Target, a DUF2283 domain-containing protein: MHTYRRVRLTPSKEVIVVEENEPINPPDLEMWAVYNPKGERVGLYLSDEEAAAECLDRTKKAKKFQNGVKATKAKKKK

Starting antibody Fv: VH: EVQLVESGAEVKKPGSSVKVSCKASGGDIYFYRTTWVRQAPGQGLEWVGGFIPVLNKRNYAQKFQGRVTITADESTSTAYMELTSLTSEDTAVYYCARRNLANKREKPPWGQGTLVTVSS VL: DIQLTQSPSSLSASVGDRVTITCQASQDVRDSLNWYQQKPGKAPNLLIYDASSLATGVPSRFRGSGSGTDFTFTISSLQPEDIATYYCQQTRYAPYTFGQGTRLEIK

The two are predicted to dock like this:
Amino acid sequence: MHTYRRVRLTPSKEVIVVEENEPINPPDLEMWAVYNPKGERVGLYLSDEEAAAECLDRTKKAKKFQNGVKATKAKKKK
Amino acid sequence: EVQLVESGAEVKKPGSSVKVSCKASGGDIYFYRTTWVRQAPGQGLEWVGGFIPVLNKRNYAQKFQGRVTITADESTSTAYMELTSLTSEDTAVYYCARRNLANKREKPPWGQGTLVTVSS
Amino acid sequence: DIQLTQSPSSLSASVGDRVTITCQASQDVRDSLNWYQQKPGKAPNLLIYDASSLATGVPSRFRGSGSGTDFTFTISSLQPEDIATYYCQQTRYAPYTFGQGTRLEIK
Repeated sequence: MHTYRRVRLTPSKEVIVVEENEPINPPDLEMWAVYNPKGERVGLYLSDEEAAAECLDRTKKAKKFQNGVKATKAKKKK
Repeated sequence: EVQLVESGAEVKKPGSSVKVSCKASGGDIYFYRTTWVRQAPGQGLEWVGGFIPVLNKRNYAQKFQGRVTITADESTSTAYMELTSLTSEDTAVYYCARRNLANKREKPPWGQGTLVTVSS
Repeated sequence: DIQLTQSPSSLSASVGDRVTITCQASQDVRDSLNWYQQKPGKAPNLLIYDASSLATGVPSRFRGSGSGTDFTFTISSLQPEDIATYYCQQTRYAPYTFGQGTRLEIK
């Protein structure tokens, strides 16, 4: 199952997981990171809402792929 | 303080393209939202589009969709706006601005504006 | 697109007067509304962000209020250097549209 965490992005572009109520001050940027089941970061977002939506979407796509549904050219690529 | 310097004024023919640059004196463009706003002579402000490098996310006003491309070069701290298929209605001053994603209280610096004149 | 309508389109006031400008959004933008000052020949200058928060270095005579669709910008005591055009901008939904502007002059 994919998860998401509150993080701070440092000026050196290091992503550091923080406690939920830990203050994040400039120049650090508050973001939310999405992690796959292996614990690898797969996304980075400016809002928790976007990260939560992405977690849900990735979980749904994993289920569709497991059920053998393939769409090699069914959907338009942008 | 960070200063934004835009490329010089341009005179263009209808149907041509223009690419305006916006270079910052410092700071890493990666951590900013770059915004392009235009103002036709005697008119109000019009949002053209924006780019957020940390998200690789671009948004354009619908009237410019398909005609505008906003890019950034992190190594030179320079943003670009290219507008194609120009008409006289595109005659305006084009401003860039850079908003610090980490600090909303900070006033965004603005470029000095680039006059693009489209005439036949 | 969200349309922003400012009122009035222009006004003239005396130094020391209280000046009020309104901005009405065509749909709910919560607190995602900015106010800018623009002097002739210059780029816009952010005064108020998120409806009511003063940007760094902005004099306290400038104030913003409201939420949702109805917003107010106030100058408590007009100064000569406040001659400008004022714009609201919503930042909730792209395209991040501007109001038509309010031109302020000193009598």

The site is a largely hydrophobic patch formed by target strand residues Leu9, Lys13, Leu29, Met31 and Leu44, loop residues Pro11, Pro26, Pro27 and Leu46, and their neighbours, including Glu50 on a helix. Antibody residues are marked HC (heavy chain) or LC (light chain) and numbered sequentially along each chain; unmarked residues belong to the target.

At the start, CDR-H1 covers Leu9, Pro11 and Lys13, CDR-H2 meets Met31, Leu46 and Glu50, and CDR-H3 lies against Pro26, Leu29 and Leu46. Each round tests a mutation on the incumbent, the best design so far. All structures and effects on binding come from a prediction model, not from measurement.

Round 1 changes HC asparagine 103 to tyrosine, in CDR-H3. The model rates the variant more likely to bind, and it becomes the incumbent. Asparagine touches only Pro26, whereas tyrosine extends to Pro27. Aromatic rings sit well against proline rings, and the larger side chain probably covers this loop better.

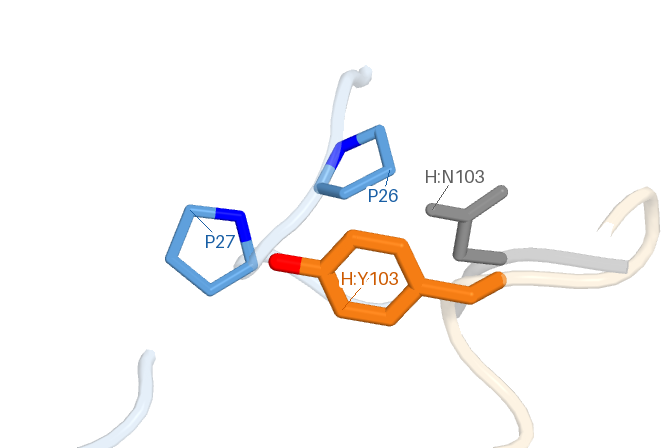
HC asparagine 103 to tyrosine beside Pro26 and Pro27, with the old side chain gray, the new one orange and target residues blue. Dashes in these pictures mark polar contacts in a single prediction; the text goes by what most predictions agree on, which may be fewer bonds.

In round 2, HC lysine 57 to histidine, in CDR-H2, makes predicted binding less likely. The salt bridge to Glu50 disappears, presumably because histidine is shorter and mostly uncharged. HC Leu55 picks up Met31 and Leu44, and LC Tyr93 hydrogen-bonds to Glu49, but HC Val54 loses Met31.

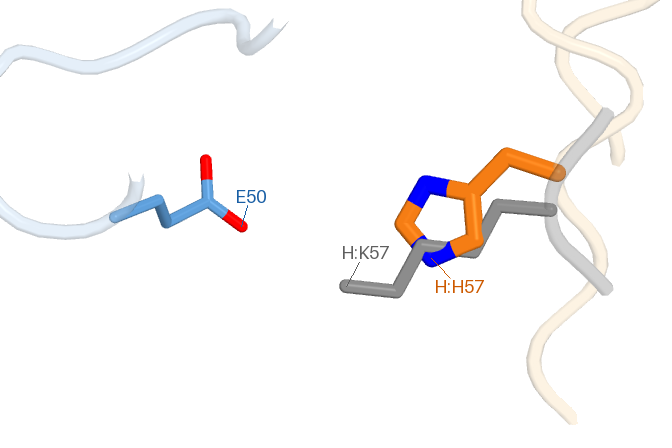
HC lysine 57 to histidine, with Glu50.

Round 3 tries HC leucine 101 to threonine, in CDR-H3, and the result is far less likely to bind, by the model. Leucine spans Leu29 and Leu46, and a short, polar side chain probably cannot fill that greasy space. The variant cannot be placed reliably on the target, so its own contacts are unknown.

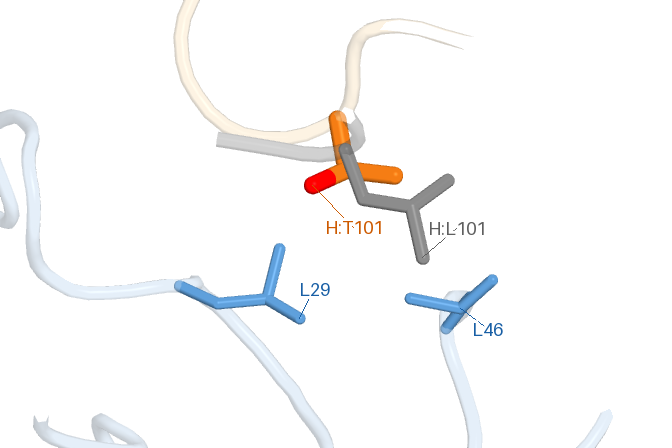
HC leucine 101 to threonine near Leu29 and Leu46, with the variant laid onto the earlier design's pose.

With HC alanine 102 to methionine in round 4, the predicted chance of binding falls sharply. Alanine rests its methyl group on Leu29, while the variant's position on the target is uncertain. A bulky side chain may not be tolerated here.

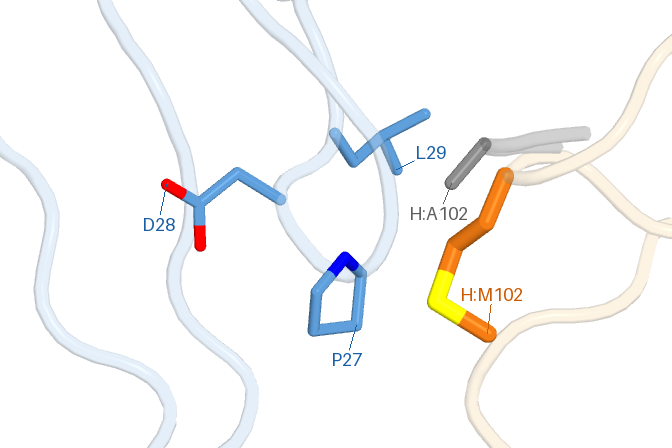
HC alanine 102 to methionine, with Pro27, Asp28 and Leu29.

Round 5, LC arginine 30 to lysine in CDR-L1, leaves the design about as likely to bind in the model, and the incumbent stays. Arginine forms a salt bridge with Glu49, whereas lysine makes no lasting contact. That pairing appears to contribute little.

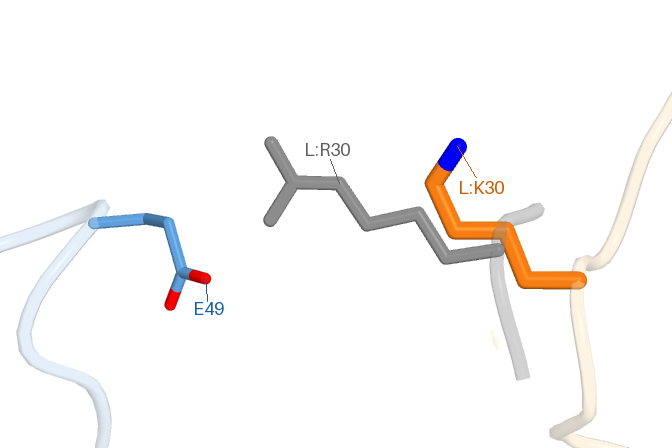
LC arginine 30 to lysine, with Glu49.

Round 6 takes HC tyrosine 103 to valine, which the model finds less likely to bind. Valine keeps Pro26 but falls short of Pro27, and a new contact between HC Val54 and Leu9 does not compensate. Hydrophobicity alone seems insufficient at this position.

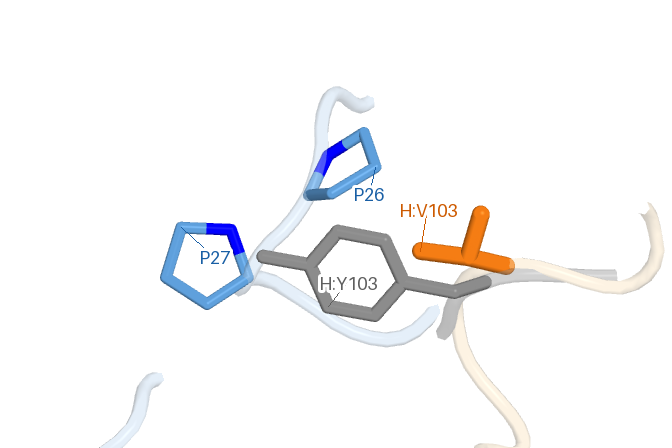
HC tyrosine 103 to valine, with Pro26 and Pro27.

In round 7, HC tyrosine 103 to arginine leaves the predicted likelihood of binding essentially unchanged, and tyrosine is retained. Arginine also touches only Pro26, so reaching Pro27 cannot be the whole explanation. A long side chain with a flat end may be what matters.

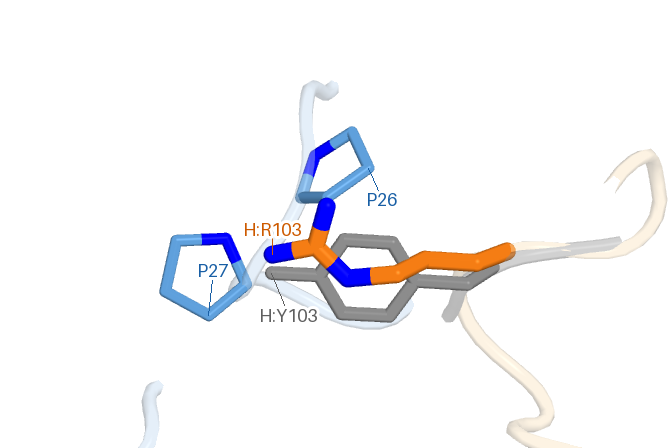
HC tyrosine 103 to arginine, with Pro26 and Pro27.

Round 8 changes HC threonine 34 to isoleucine, in CDR-H1. This design is more likely to bind, by the model, and takes over as incumbent. Neither residue makes a persistent target contact, so the interface does not explain the gain. Isoleucine might support the loop from within the antibody.

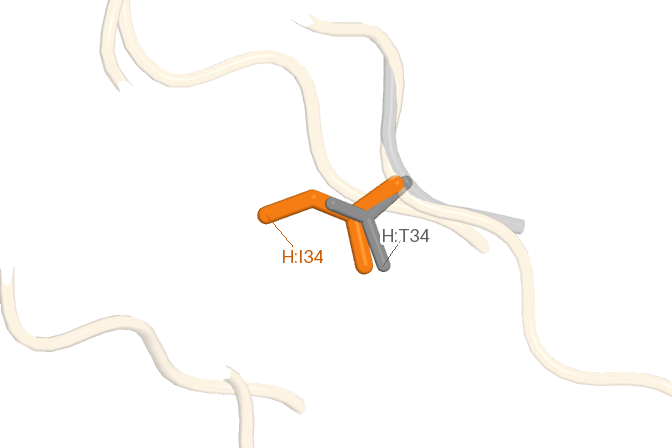
HC threonine 34 to isoleucine, with no target residue close enough to be drawn.

Predicted binding becomes less likely in round 9, with HC tyrosine 30 to lysine in CDR-H1. Tyrosine lies against Lys13, while the new lysine meets Pro11 and the pose shifts. HC Phe31 gains Thr10 and Leu29, and HC Leu55 replaces HC Val54 on Met31. However, HC Ile52 loses Leu46, and the framework residue HC Glu74 loses its salt bridge to Lys13. The ring may help hold the original arrangement.

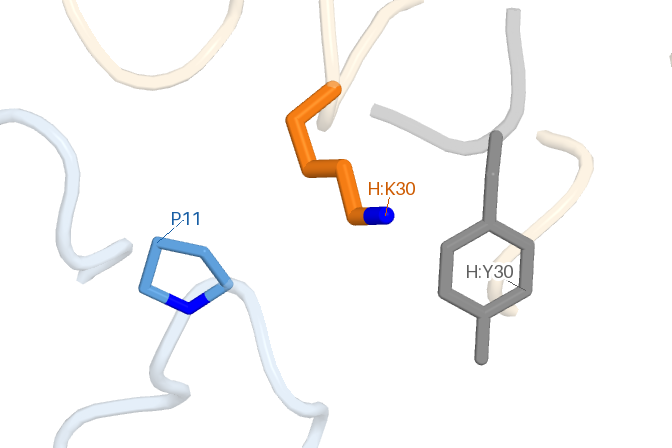
HC tyrosine 30 to lysine near Pro11, with the old binder laid onto the new pose.

Round 10, HC leucine 55 to glycine in CDR-H2, gives a design the model considers far less likely to bind. Leucine rests against Leu46, but glycine only grazes Leu44, and HC Ala102 also loses Leu29. Removing the side chain probably leaves a hydrophobic gap and loosens the loop.

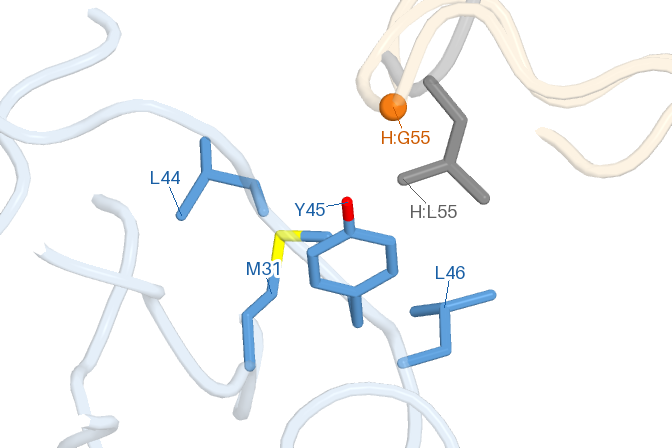
HC leucine 55 to glycine, with Met31, Leu44, Tyr45 and Leu46.

Round 11 reverts HC tyrosine 103 to asparagine, lowering the predicted chance of binding. Contact shrinks to Pro26 alone, and the salt bridge between HC Lys57 and Glu50 is lost. The preference for a large residue thus persists with HC Ile34 in place.

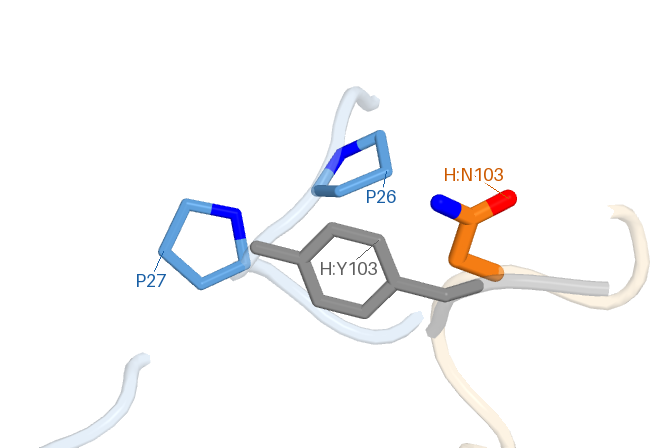
HC tyrosine 103 to asparagine, with Pro26 and Pro27.

In round 12, HC tyrosine 30 to serine is less likely to bind, according to the model. Serine leaves Lys13 and merely brushes Pro11. HC Phe31 again gains Thr10 and Leu29, and HC Val54 moves from Met31 to Lys13. HC Ile52 loses Leu46 and the HC Glu74 salt bridge breaks, so the shift does not require a positive charge.

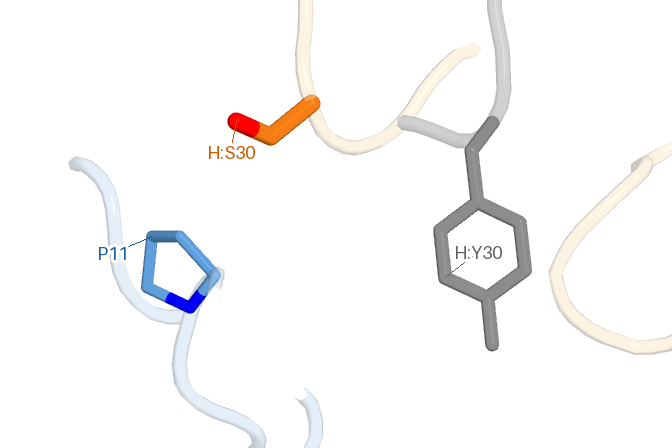
HC tyrosine 30 to serine near Pro11, with the old binder laid onto the new pose.

Round 13 tests HC tyrosine 30 to leucine, and the model judges binding less likely. Leucine settles on Pro11 instead of Lys13, with the same gains and losses elsewhere as in round 9. An aliphatic side chain apparently cannot stand in for the ring.

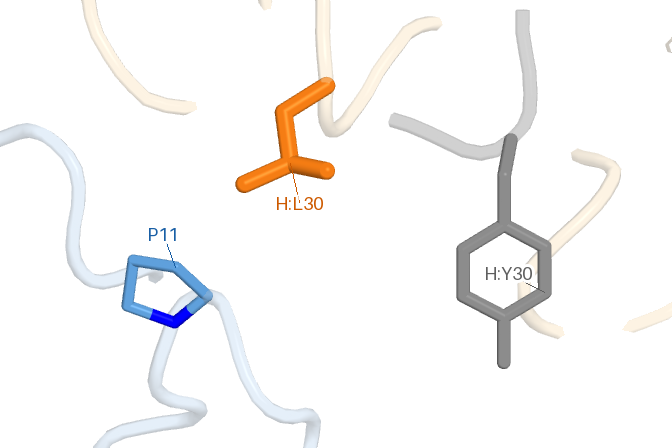
HC tyrosine 30 to leucine near Pro11, with the old binder laid onto the new pose.

HC arginine 33 to tyrosine, the CDR-H1 mutation of round 14, reduces the modelled likelihood of binding. Arginine only skims Leu46, and tyrosine has no stable target contact. Yet HC Tyr30 moves from Lys13 to Pro11 and Pro27, HC Phe31 gains Thr10, HC Ile52 loses Leu46 and HC Val54 loses Met31. The arginine may help position its neighbours.

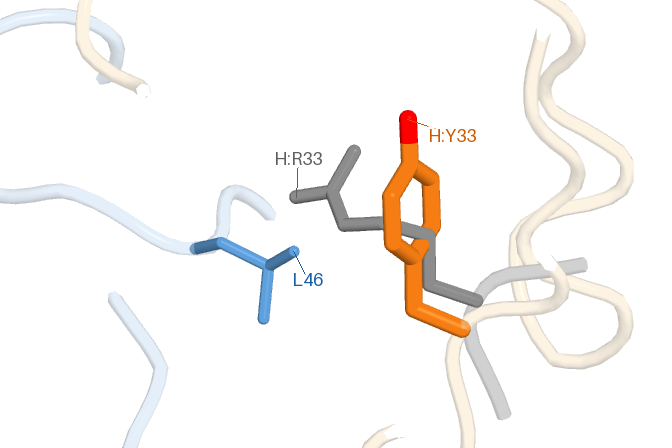
HC arginine 33 to tyrosine, with Leu46.

Round 15 changes HC leucine 55 to valine, producing a design more likely to bind, by the model, and a new incumbent. Valine keeps the contact with Leu46, while LC Arg30 loses its salt bridge to Glu49. The contacts do not account for the gain, though a compact branched side chain may fit more snugly while still filling the space that glycine leaves empty.

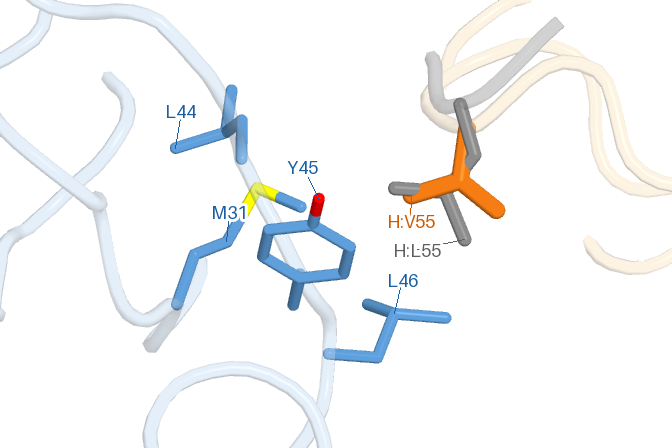
HC leucine 55 to valine, with Met31, Leu44, Tyr45 and Leu46.

In round 16, HC alanine 102 to tyrosine makes binding far less likely in the prediction. Tyrosine keeps Leu29, adds Pro26, Pro27 and Asp28, and hydrogen-bonds to the Pro27 backbone, while HC Tyr103 loses Pro27. More contact need not mean a better fit: as with methionine, the bulk probably disturbs how CDR-H3 sits.

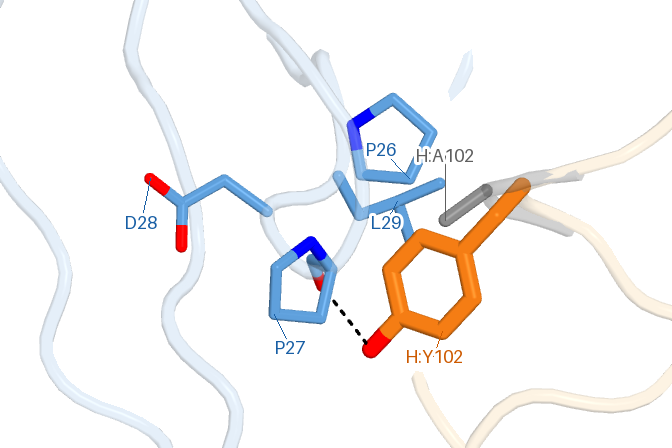
HC alanine 102 to tyrosine, with Pro26, Pro27, Asp28 and Leu29.

Round 17 takes HC tyrosine 30 to glutamine, and the model rates the variant far less likely to bind. Glutamine still touches Lys13, though HC Val54 loses Met31. These small changes do not explain so large a drop, but they suggest that simply reaching Lys13 is not enough.

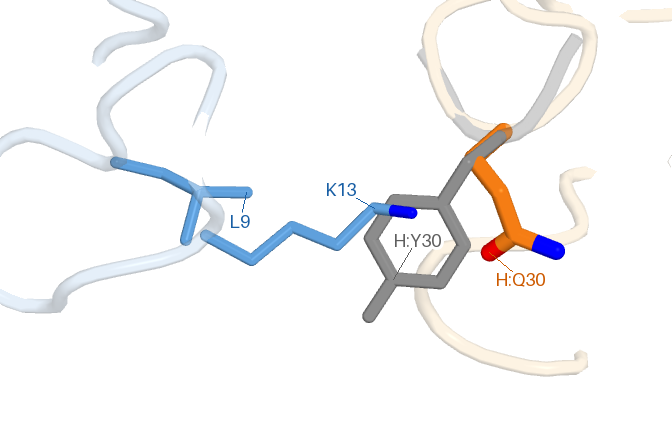
HC tyrosine 30 to glutamine, with Leu9 and Lys13.

With HC phenylalanine 31 to leucine in round 18, the predicted likelihood of binding drops steeply. In the incumbent, this CDR-H1 ring spreads across Leu9, Pro11 and Lys13, whereas leucine retains only Leu9. The patch seems to need a broad, flat side chain.

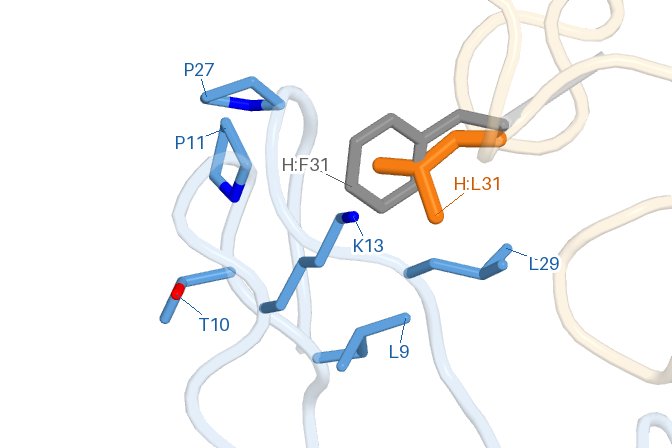
HC phenylalanine 31 to leucine, with Leu9, Thr10, Pro11, Lys13, Pro27 and Leu29.

The best design overall is the incumbent from round 15, which carries HC threonine 34 to isoleucine, leucine 55 to valine and asparagine 103 to tyrosine. By the model, it is far more likely to bind than the starting antibody, and its interface is predicted with confidence.

Final sequence: VH: EVQLVESGAEVKKPGSSVKVSCKASGGDIYFYRITWVRQAPGQGLEWVGGFIPVVNKRNYAQKFQGRVTITADESTSTAYMELTSLTSEDTAVYYCARRNLAYKREKPPWGQGTLVTVSS VL: DIQLTQSPSSLSASVGDRVTITCQASQDVRDSLNWYQQKPGKAPNLLIYDASSLATGVPSRFRGSGSGTDFTFTISSLQPEDIATYYCQQTRYAPYTFGQGTRLEIK

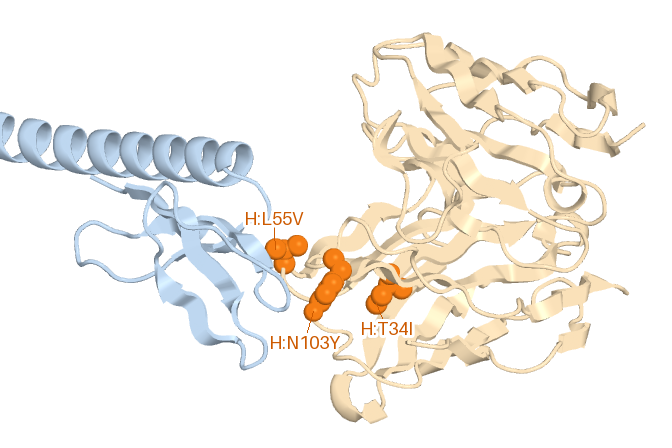
The whole final complex, with the target pale blue, the binder pale orange and the side chains that differ from the start as orange spheres.

For this target, the predictions favor a hydrophobic heavy-chain surface flanked by salt bridges. In CDR-H1, they favor aromatic rings: HC Tyr30 against Lys13, and HC Phe31 across Leu9, Pro11 and Lys13. In CDR-H2, the best design has branched aliphatic residues, with HC Ile52 and HC Val55 on Leu46 and HC Val54 on Met31. CDR-H3 does best with HC Leu101 between Leu29 and Leu46, a small HC Ala102 on Leu29, and a large residue at HC 103, tyrosine or arginine, over the proline loop.

At the edges, HC Lys57 pairs with Glu50 and HC Glu74 with Lys13, although HC Glu74, HC Ile52 and HC Val54 are never mutated themselves. HC Arg33 and HC Ile34 are favored despite little or no target contact, while the LC Arg30 salt bridge appears dispensable. The predictions argue against losing either CDR-H1 ring, shortening HC 103, adding bulk at HC 102, or placing glycine at HC 55, histidine at HC 57 or a small polar residue at HC 101.